# Minibinder variants against a DUF1236 domain-containing protein

The target is a DUF1236 domain-containing protein from Aurantimonadaceae.

Target sequence: MSRFGITWAAALAASLGFVTVSAQAKVNVVQFAASNPVANASLQNPPSLGASVPSSVNLQSIDGASNFGYFYYNGQPVIVDMRTRAIVKIGA

Starting binder: SGEEEIIRIIRRIIELYDRGELTKENSERIMRRIRRVLARMEPERALRYIDFLKALFEFLFEYGIEHPVSDEGFNRNMRALDEIEREVEERARQ

Structure prediction before any mutation:
Amino acid sequence: MSRFGITWAAALAASLGFVTVSAQAKVNVVQFAASNPVANASLQNPPSLGASVPSSVNLQSIDGASNFGYFYYNGQPVIVDMRTRAIVKIGA
Amino acid sequence: SGEEEIIRIIRRIIELYDRGELTKENSERIMRRIRRVLARMEPERALRYIDFLKALFEFLFEYGIEHPVSDEGFNRNMRALDEIEREVEERARQ
Repeated sequence: MSRFGITWAAALAASLGFVTVSAQAKVNVVQFAASNPVANASLQNPPSLGASVPSSVNLQSIDGASNFGYFYYNGQPVIVDMRTRAIVKIGA
Repeated sequence: SGEEEIIRIIRRIIELYDRGELTKENSERIMRRIRRVLARMEPERALRYIDFLKALFEFLFEYGIEHPVSDEGFNRNMRALDEIEREVEERARQ
């Protein structure tokens, strides 16, 4: 695959996708977290919906969704509301 | 206890959403259960559960890809939670 062909296709897709997505899109936070794995957190109790995440757990940012962050536990992403630090979804 | 009951309600919301069954009727039934449980809970704790429930419905509305939540459904649920919040706040002042 030539460098020119890959470069052209990537530039076109990024240009069209970025503009369209930025203007209208809801961010797929679960897909983002699944695509951006981090080291698993250590927790005394398994994560559960509505549980508060200890302050010792660092939450990762999600591009375009500043109200939500995530961490990993046992190989699974866990989505957290950044304002309350409460878990809103476990797994992808 | 009230905490056990509210946790069961939270789990039920997720189950209904996952099945595409978070309908107007089911949401209204859920809100009536929430109101009853939180009315018997200490106000400070009830307010924390209300904050979580608002975050949960915001998440489902903004990021629930599998079963999109309508603007009307979201606004209805948020208004219901705002009403419950006011009731809890009024109780806390007495």

All structures and binding outcomes described here are computed predictions, not measurements.

## Helix 3 and the target's charged residues

Trial 1 combines F61Y and E62Q in the binder's helix 3. F61 forms a backbone hydrogen bond with target K26, which E62 only grazes. Predicted affinity is about the same, and the starting design remains the running best. Y61 keeps the bond, as expected for a backbone interaction, and Q62 merely brushes target K26, V27 and N67.

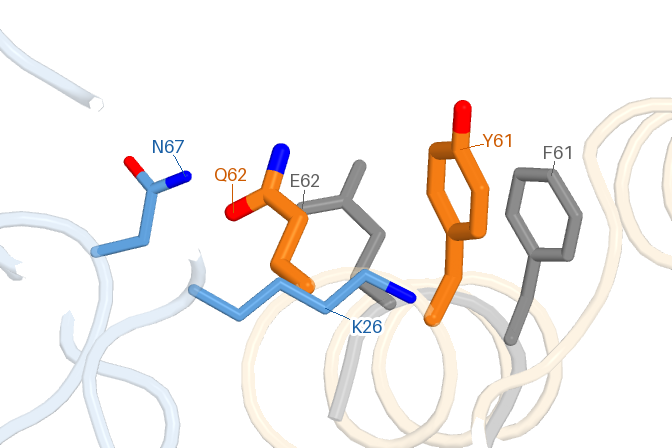
F61Y and E62Q beside target K26 and N67, with old side chains in gray, new ones in orange and target residues in blue. Each close-up shows one of several predicted models, with close polar atoms joined by dashes; the text follows the consensus of the predictions, so the two can differ.

Trial 2 pairs E62Q with E58R, reversing the charge of a residue that forms a salt bridge with target R83. The variant comes out level in the prediction and is set aside. Its pose is too uncertain to assign contacts, but the tie suggests that the salt bridge contributes little.

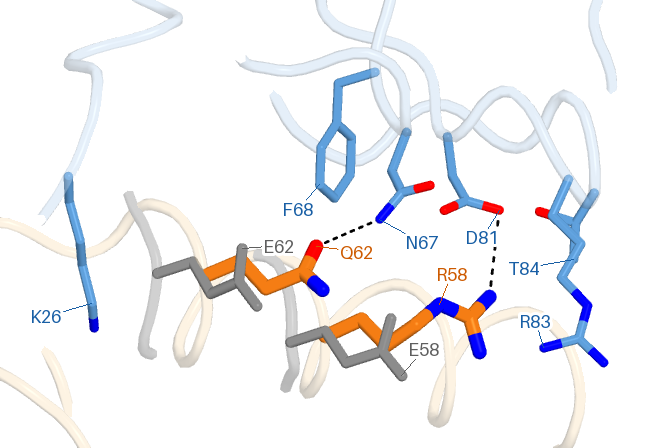
E58R and E62Q, with target residues including K26, N67, D81 and R83.

Trial 3 makes A55N, at a small residue resting against target D81. Predicted affinity is lower, so A55 stays. No reliable pose emerges; one possibility is that the polar amide gives up water here without finding a good hydrogen-bonding partner.

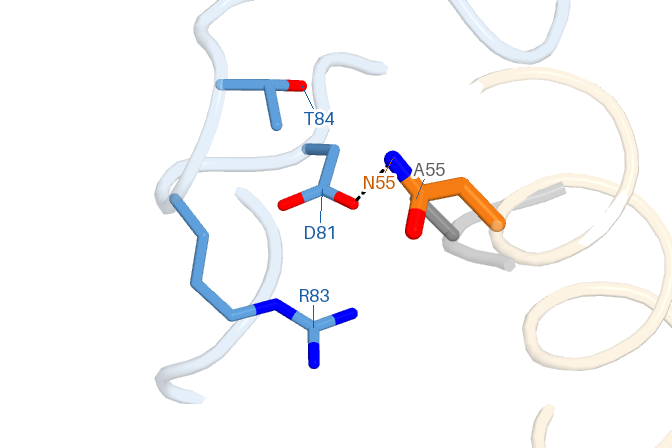
A55N near target D81, R83 and T84.

## The target strand around V88

Trial 4 introduces F52Y, adding a hydroxyl to a helix 3 ring that lies against target G50, A86 and V88. The prediction shows little difference, and F52 is retained. Y52 keeps those contacts and hydrogen-bonds to the backbone of target I87, but the pose shifts, which may offset the new bond.

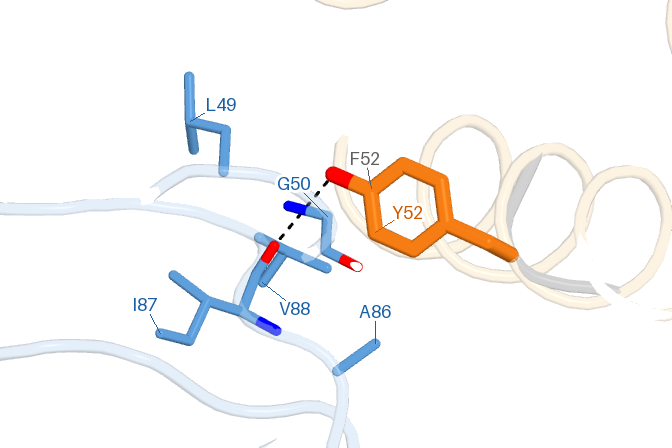
F52Y with target L49, G50, A86, I87 and V88, the old binder superimposed on the new pose.

Trial 5 combines I14Y in helix 1 with A55V. I14 touches target L49, and A55 touches target D81. Predicted affinity is much higher, and this variant becomes the running best. Y14 packs against target V88 and K89 and hydrogen-bonds to the V88 backbone, while V55 stays against D81. Tyrosine plausibly supplies the reach and the polar tip to engage this strand, and valine may fill more space than alanine, but their contributions cannot be separated.

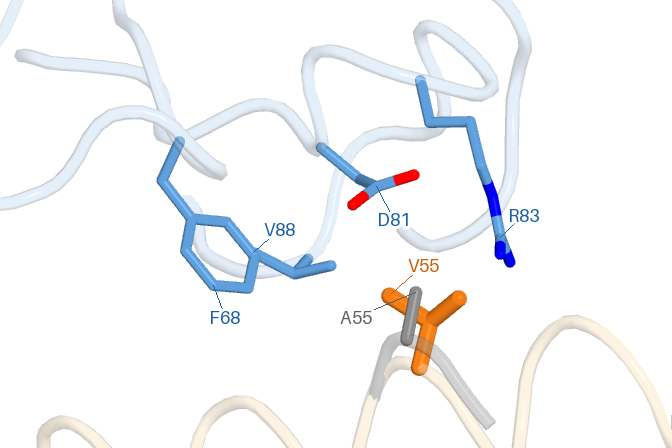
A55V among target F68, D81, R83 and V88.

## The end of helix 3 and the patch around target F68

Trial 6 makes E62F and, in the following loop, E66V. E62 lightly touches target K26 and N67, and E66 skims target N28. The pair comes out far behind in the prediction and is dropped. F62 only grazes K26, as V66 does N28. Both hydrophobic side chains probably remain exposed, where glutamate is better suited.

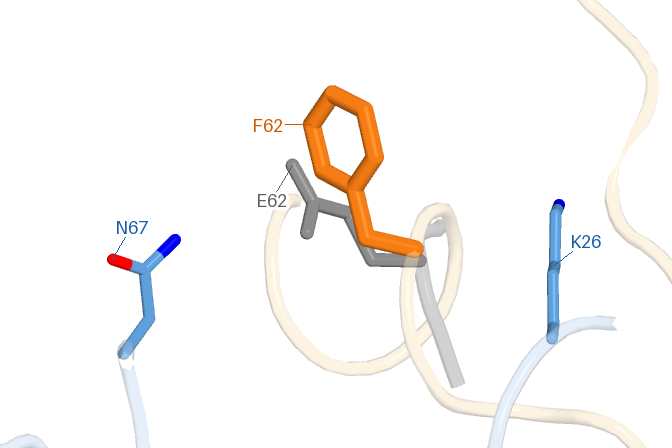
E62F near target K26 and N67.

Trial 7 combines F59M with F61Y. F59 sits in a hydrophobic patch formed by target V29, F68, I79 and V88, while F61 has its backbone bond to target K26. Predicted affinity is much lower, and neither change is kept. M59 loses I79, and Y61 preserves the bond. Elsewhere, binder V55 gains target F68 and binder F52 loses target A86. Since F61Y was tolerated in trial 1, the likelier cause is methionine, which may fit the patch less well than a rigid ring.

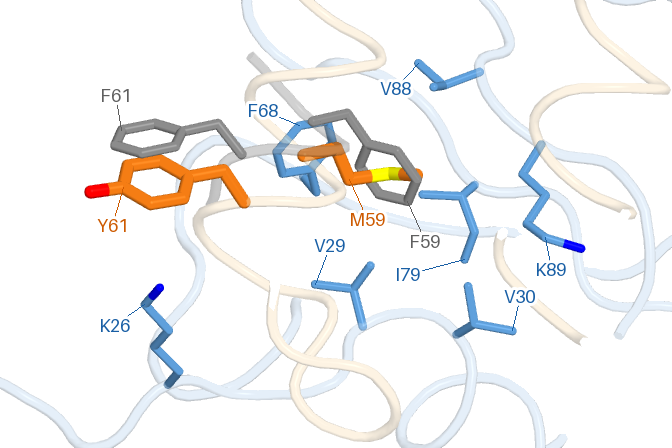
F59M and F61Y, with target residues including K26, V29, F68, I79 and V88.

Trial 8 makes Y14V and F59L, replacing the tyrosine that engages target V88 and K89 and the ring in the hydrophobic patch. This variant falls far behind the running best in the prediction and is discarded. Its pose is uncertain. Valine cannot supply the tyrosine's side-chain hydrogen bond, and leucine offers less surface than phenylalanine, so either could contribute.

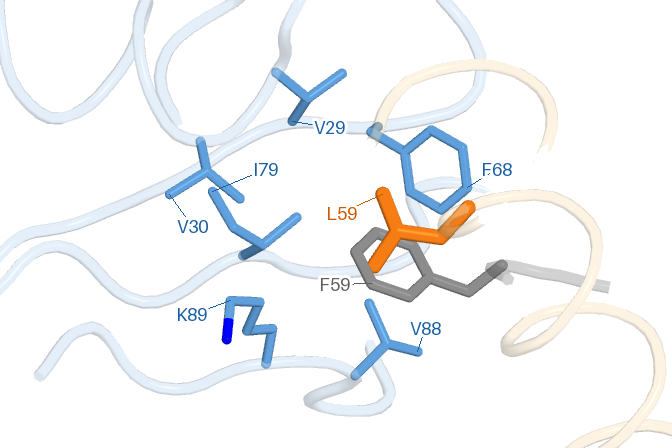
F59L facing target V29, F68, I79, V88 and K89.

## The target surface around L49 and G50

Trial 9 makes I7A, shortening a helix 1 residue that has no consistent contact with the target. Predicted affinity is higher, and the change joins the running best. A7 also lacks a consistent contact, so the contacts do not explain the gain.

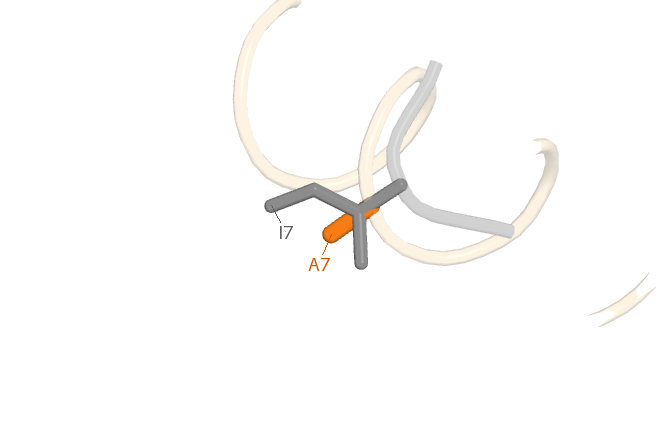
I7A, with no target residue near enough to be drawn.

Trial 10 makes I10G, removing a helix 1 side chain that rests on target L49. The variant comes out far ahead in the prediction and becomes the running best. G10 scarcely reaches L49, but packing grows elsewhere: binder Y14 against target V88, binder F52 against target L49, and binder V55 against target F68. Binder I65 loses target K26. Glycine usually destabilizes a helix, but removing bulk here may let the main contact residues settle closer to the target.

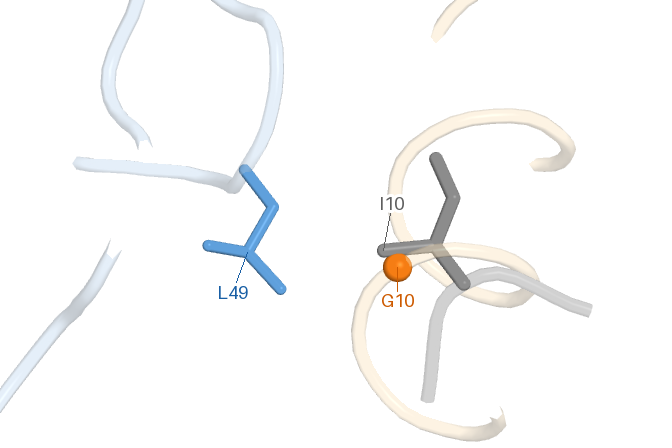
I10G beside target L49.

Trial 11 introduces F52L, at a ring that now contacts target L49, G50, A86 and V88. Predicted affinity is much lower, so F52 stays. L52 retains only G50. Binder Y14 also loses its packing with target L49 and V88, and binder F59 loses target K89, although binder I65 regains target K26. Leucine seems too small to span this surface, consistent with the earlier tolerance of tyrosine.

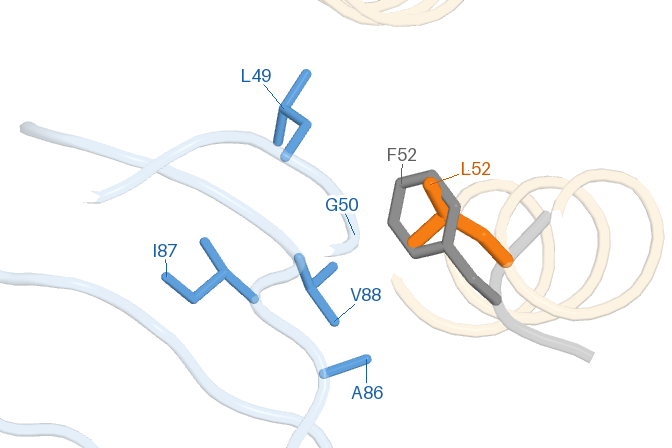
F52L with target L49, G50, A86, I87 and V88.

## Late helix 3 and the adjoining loop

Trial 12 makes E62D, shortening a side chain that only brushes target K26. Predicted affinity is essentially unchanged, and E62 is retained. D62 makes the same marginal contact, and binder I65 picks up K26. Keeping the charge at a peripheral position probably disturbs little.

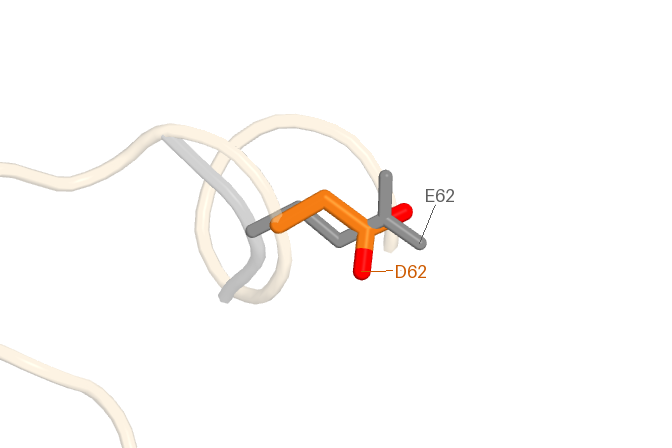
E62D, with no target residue close enough to appear.

Trial 13 makes I65N, at a loop residue lying against target N28. The variant ties with the running best in the prediction and is not adopted. N65 only skims target K26, V27 and N28, and a backbone hydrogen bond to K26 passes from binder G64 to E62. Hydrophobic packing at this position appears dispensable.

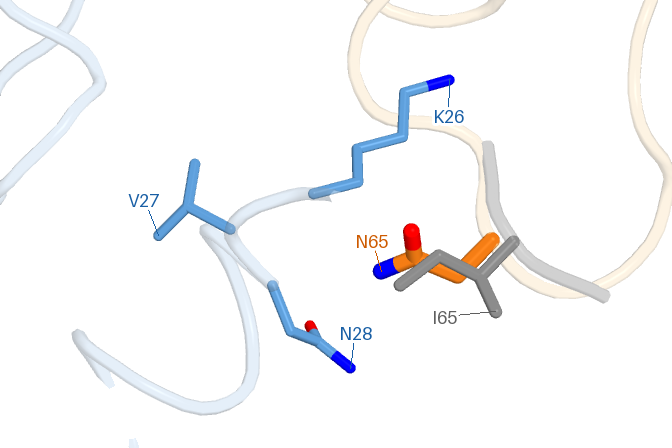
I65N alongside target K26, V27 and N28.

Trial 14 makes F59L alone, where the ring contacts target V29, F68, I79, V88 and K89. Predicted affinity is about the same, and F59 stays. L59 keeps only F68 and K89, while binder Y49, F52 and V55 gain target G50, I87 and V88, respectively. Binder F52 loses target A86, and binder G64 loses its bond to target K26. Repacking may compensate for the smaller side chain. This points toward Y14V as the main liability in trial 8, although that binder lacked I7A and I10G.

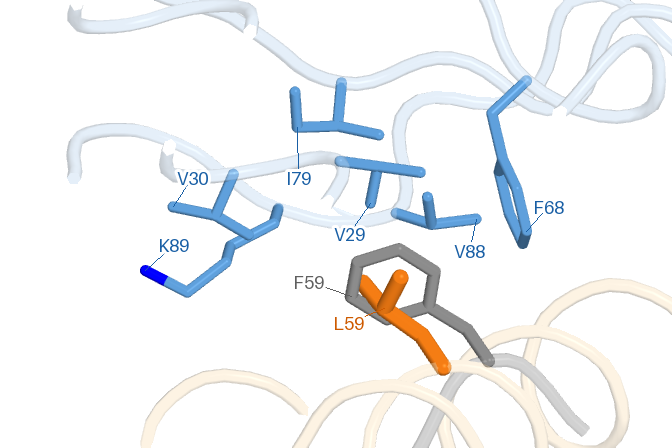
F59L among target V29, V30, F68, I79, V88 and K89.

Trial 15 introduces G64E, at a loop glycine with a backbone hydrogen bond to target K26. The variant comes out even in the prediction, leaving the running best in place. E64 instead packs against target K89 and forms a salt bridge with it. One polar interaction seems to replace another without net benefit.

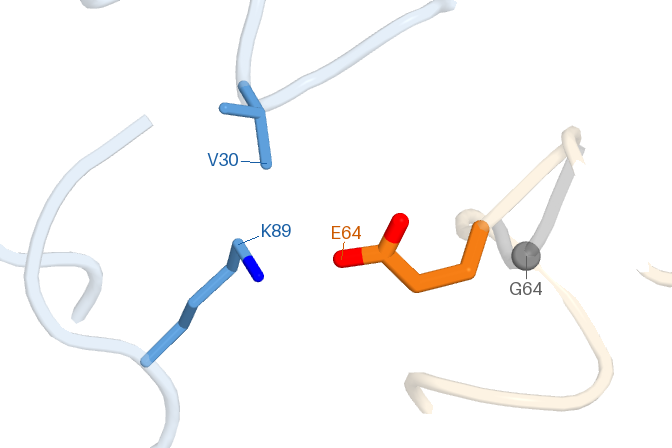
G64E near target V30 and K89.

## The target backbone from S48 to A51

Trial 16 makes A7T, where the alanine now lightly touches target S48 and L49. Predicted affinity hardly moves, and A7 is kept. T7 hydrogen-bonds to the L49 backbone, and binder I65 gains target K26. The new bond may only replace one with water.

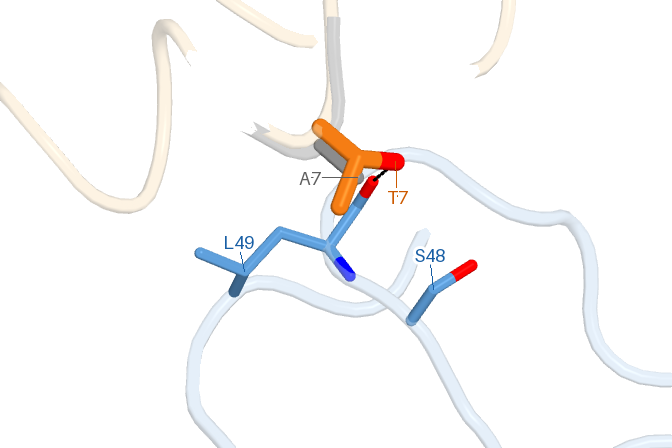
A7T beside target S48 and L49.

Trial 17 makes Y49R, at a helix 3 residue that grazes target G50. The prediction places it level with the running best, and it is not carried forward. R49 hydrogen-bonds to the G50 backbone and binder I65 gains target K26, but binder F52 loses target A86 and V88. These effects may cancel.

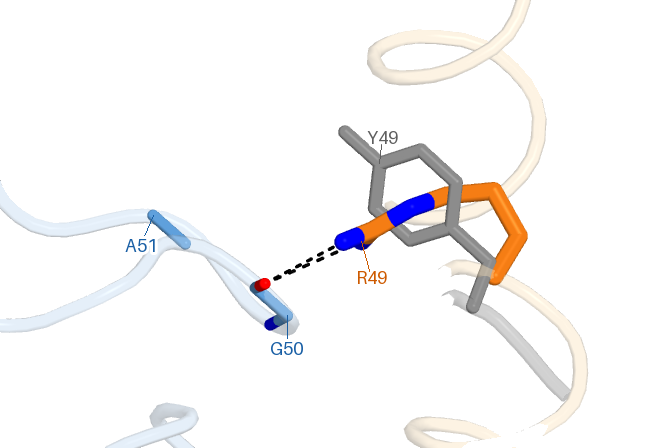
Y49R next to target G50 and A51.

## The whole interface

The best design comes from trial 10 and carries I7A, I10G, I14Y and A55V. Its predicted affinity is much higher than that of the start, and its interface is modelled with confidence.

Final binder: SGEEEIARIGRRIYELYDRGELTKENSERIMRRIRRVLARMEPERALRYIDFLKVLFEFLFEYGIEHPVSDEGFNRNMRALDEIEREVEERARQ

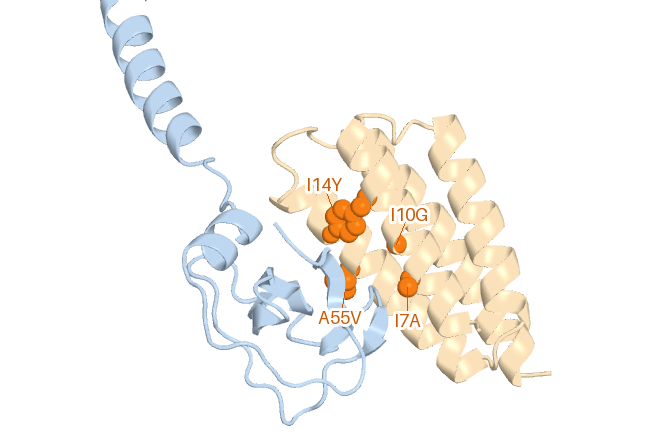
The final complex, with the target in pale blue, the binder in pale orange and side chains that differ from the start as orange spheres.

The predictions favor a largely aromatic binder face covering target L49, V88 and the patch around F68. At binder position 14 they favor tyrosine, which packs against the target strand and bonds to its backbone. Position 52 does best with an aromatic ring. Position 59 accepts phenylalanine or, in the final background, leucine, whereas methionine fares badly in a paired change. Position 55 suits a small nonpolar residue over asparagine, though valine's own contribution is not isolated. On helix 1, small residues are preferred to isoleucine: glycine at 10, and alanine or threonine at 7.

Binder Y63, never varied, covers target V27, V29, A65 and F68, while binder F61 and G64 hold target K26 through backbone bonds. Extra hydrogen bonds or salt bridges at the rim bring no clear predicted gain. The changes to avoid, according to the predictions, are removing the ring at binder position 52, probably also removing the tyrosine at 14, and making the peripheral glutamates at 62 and 66 both hydrophobic.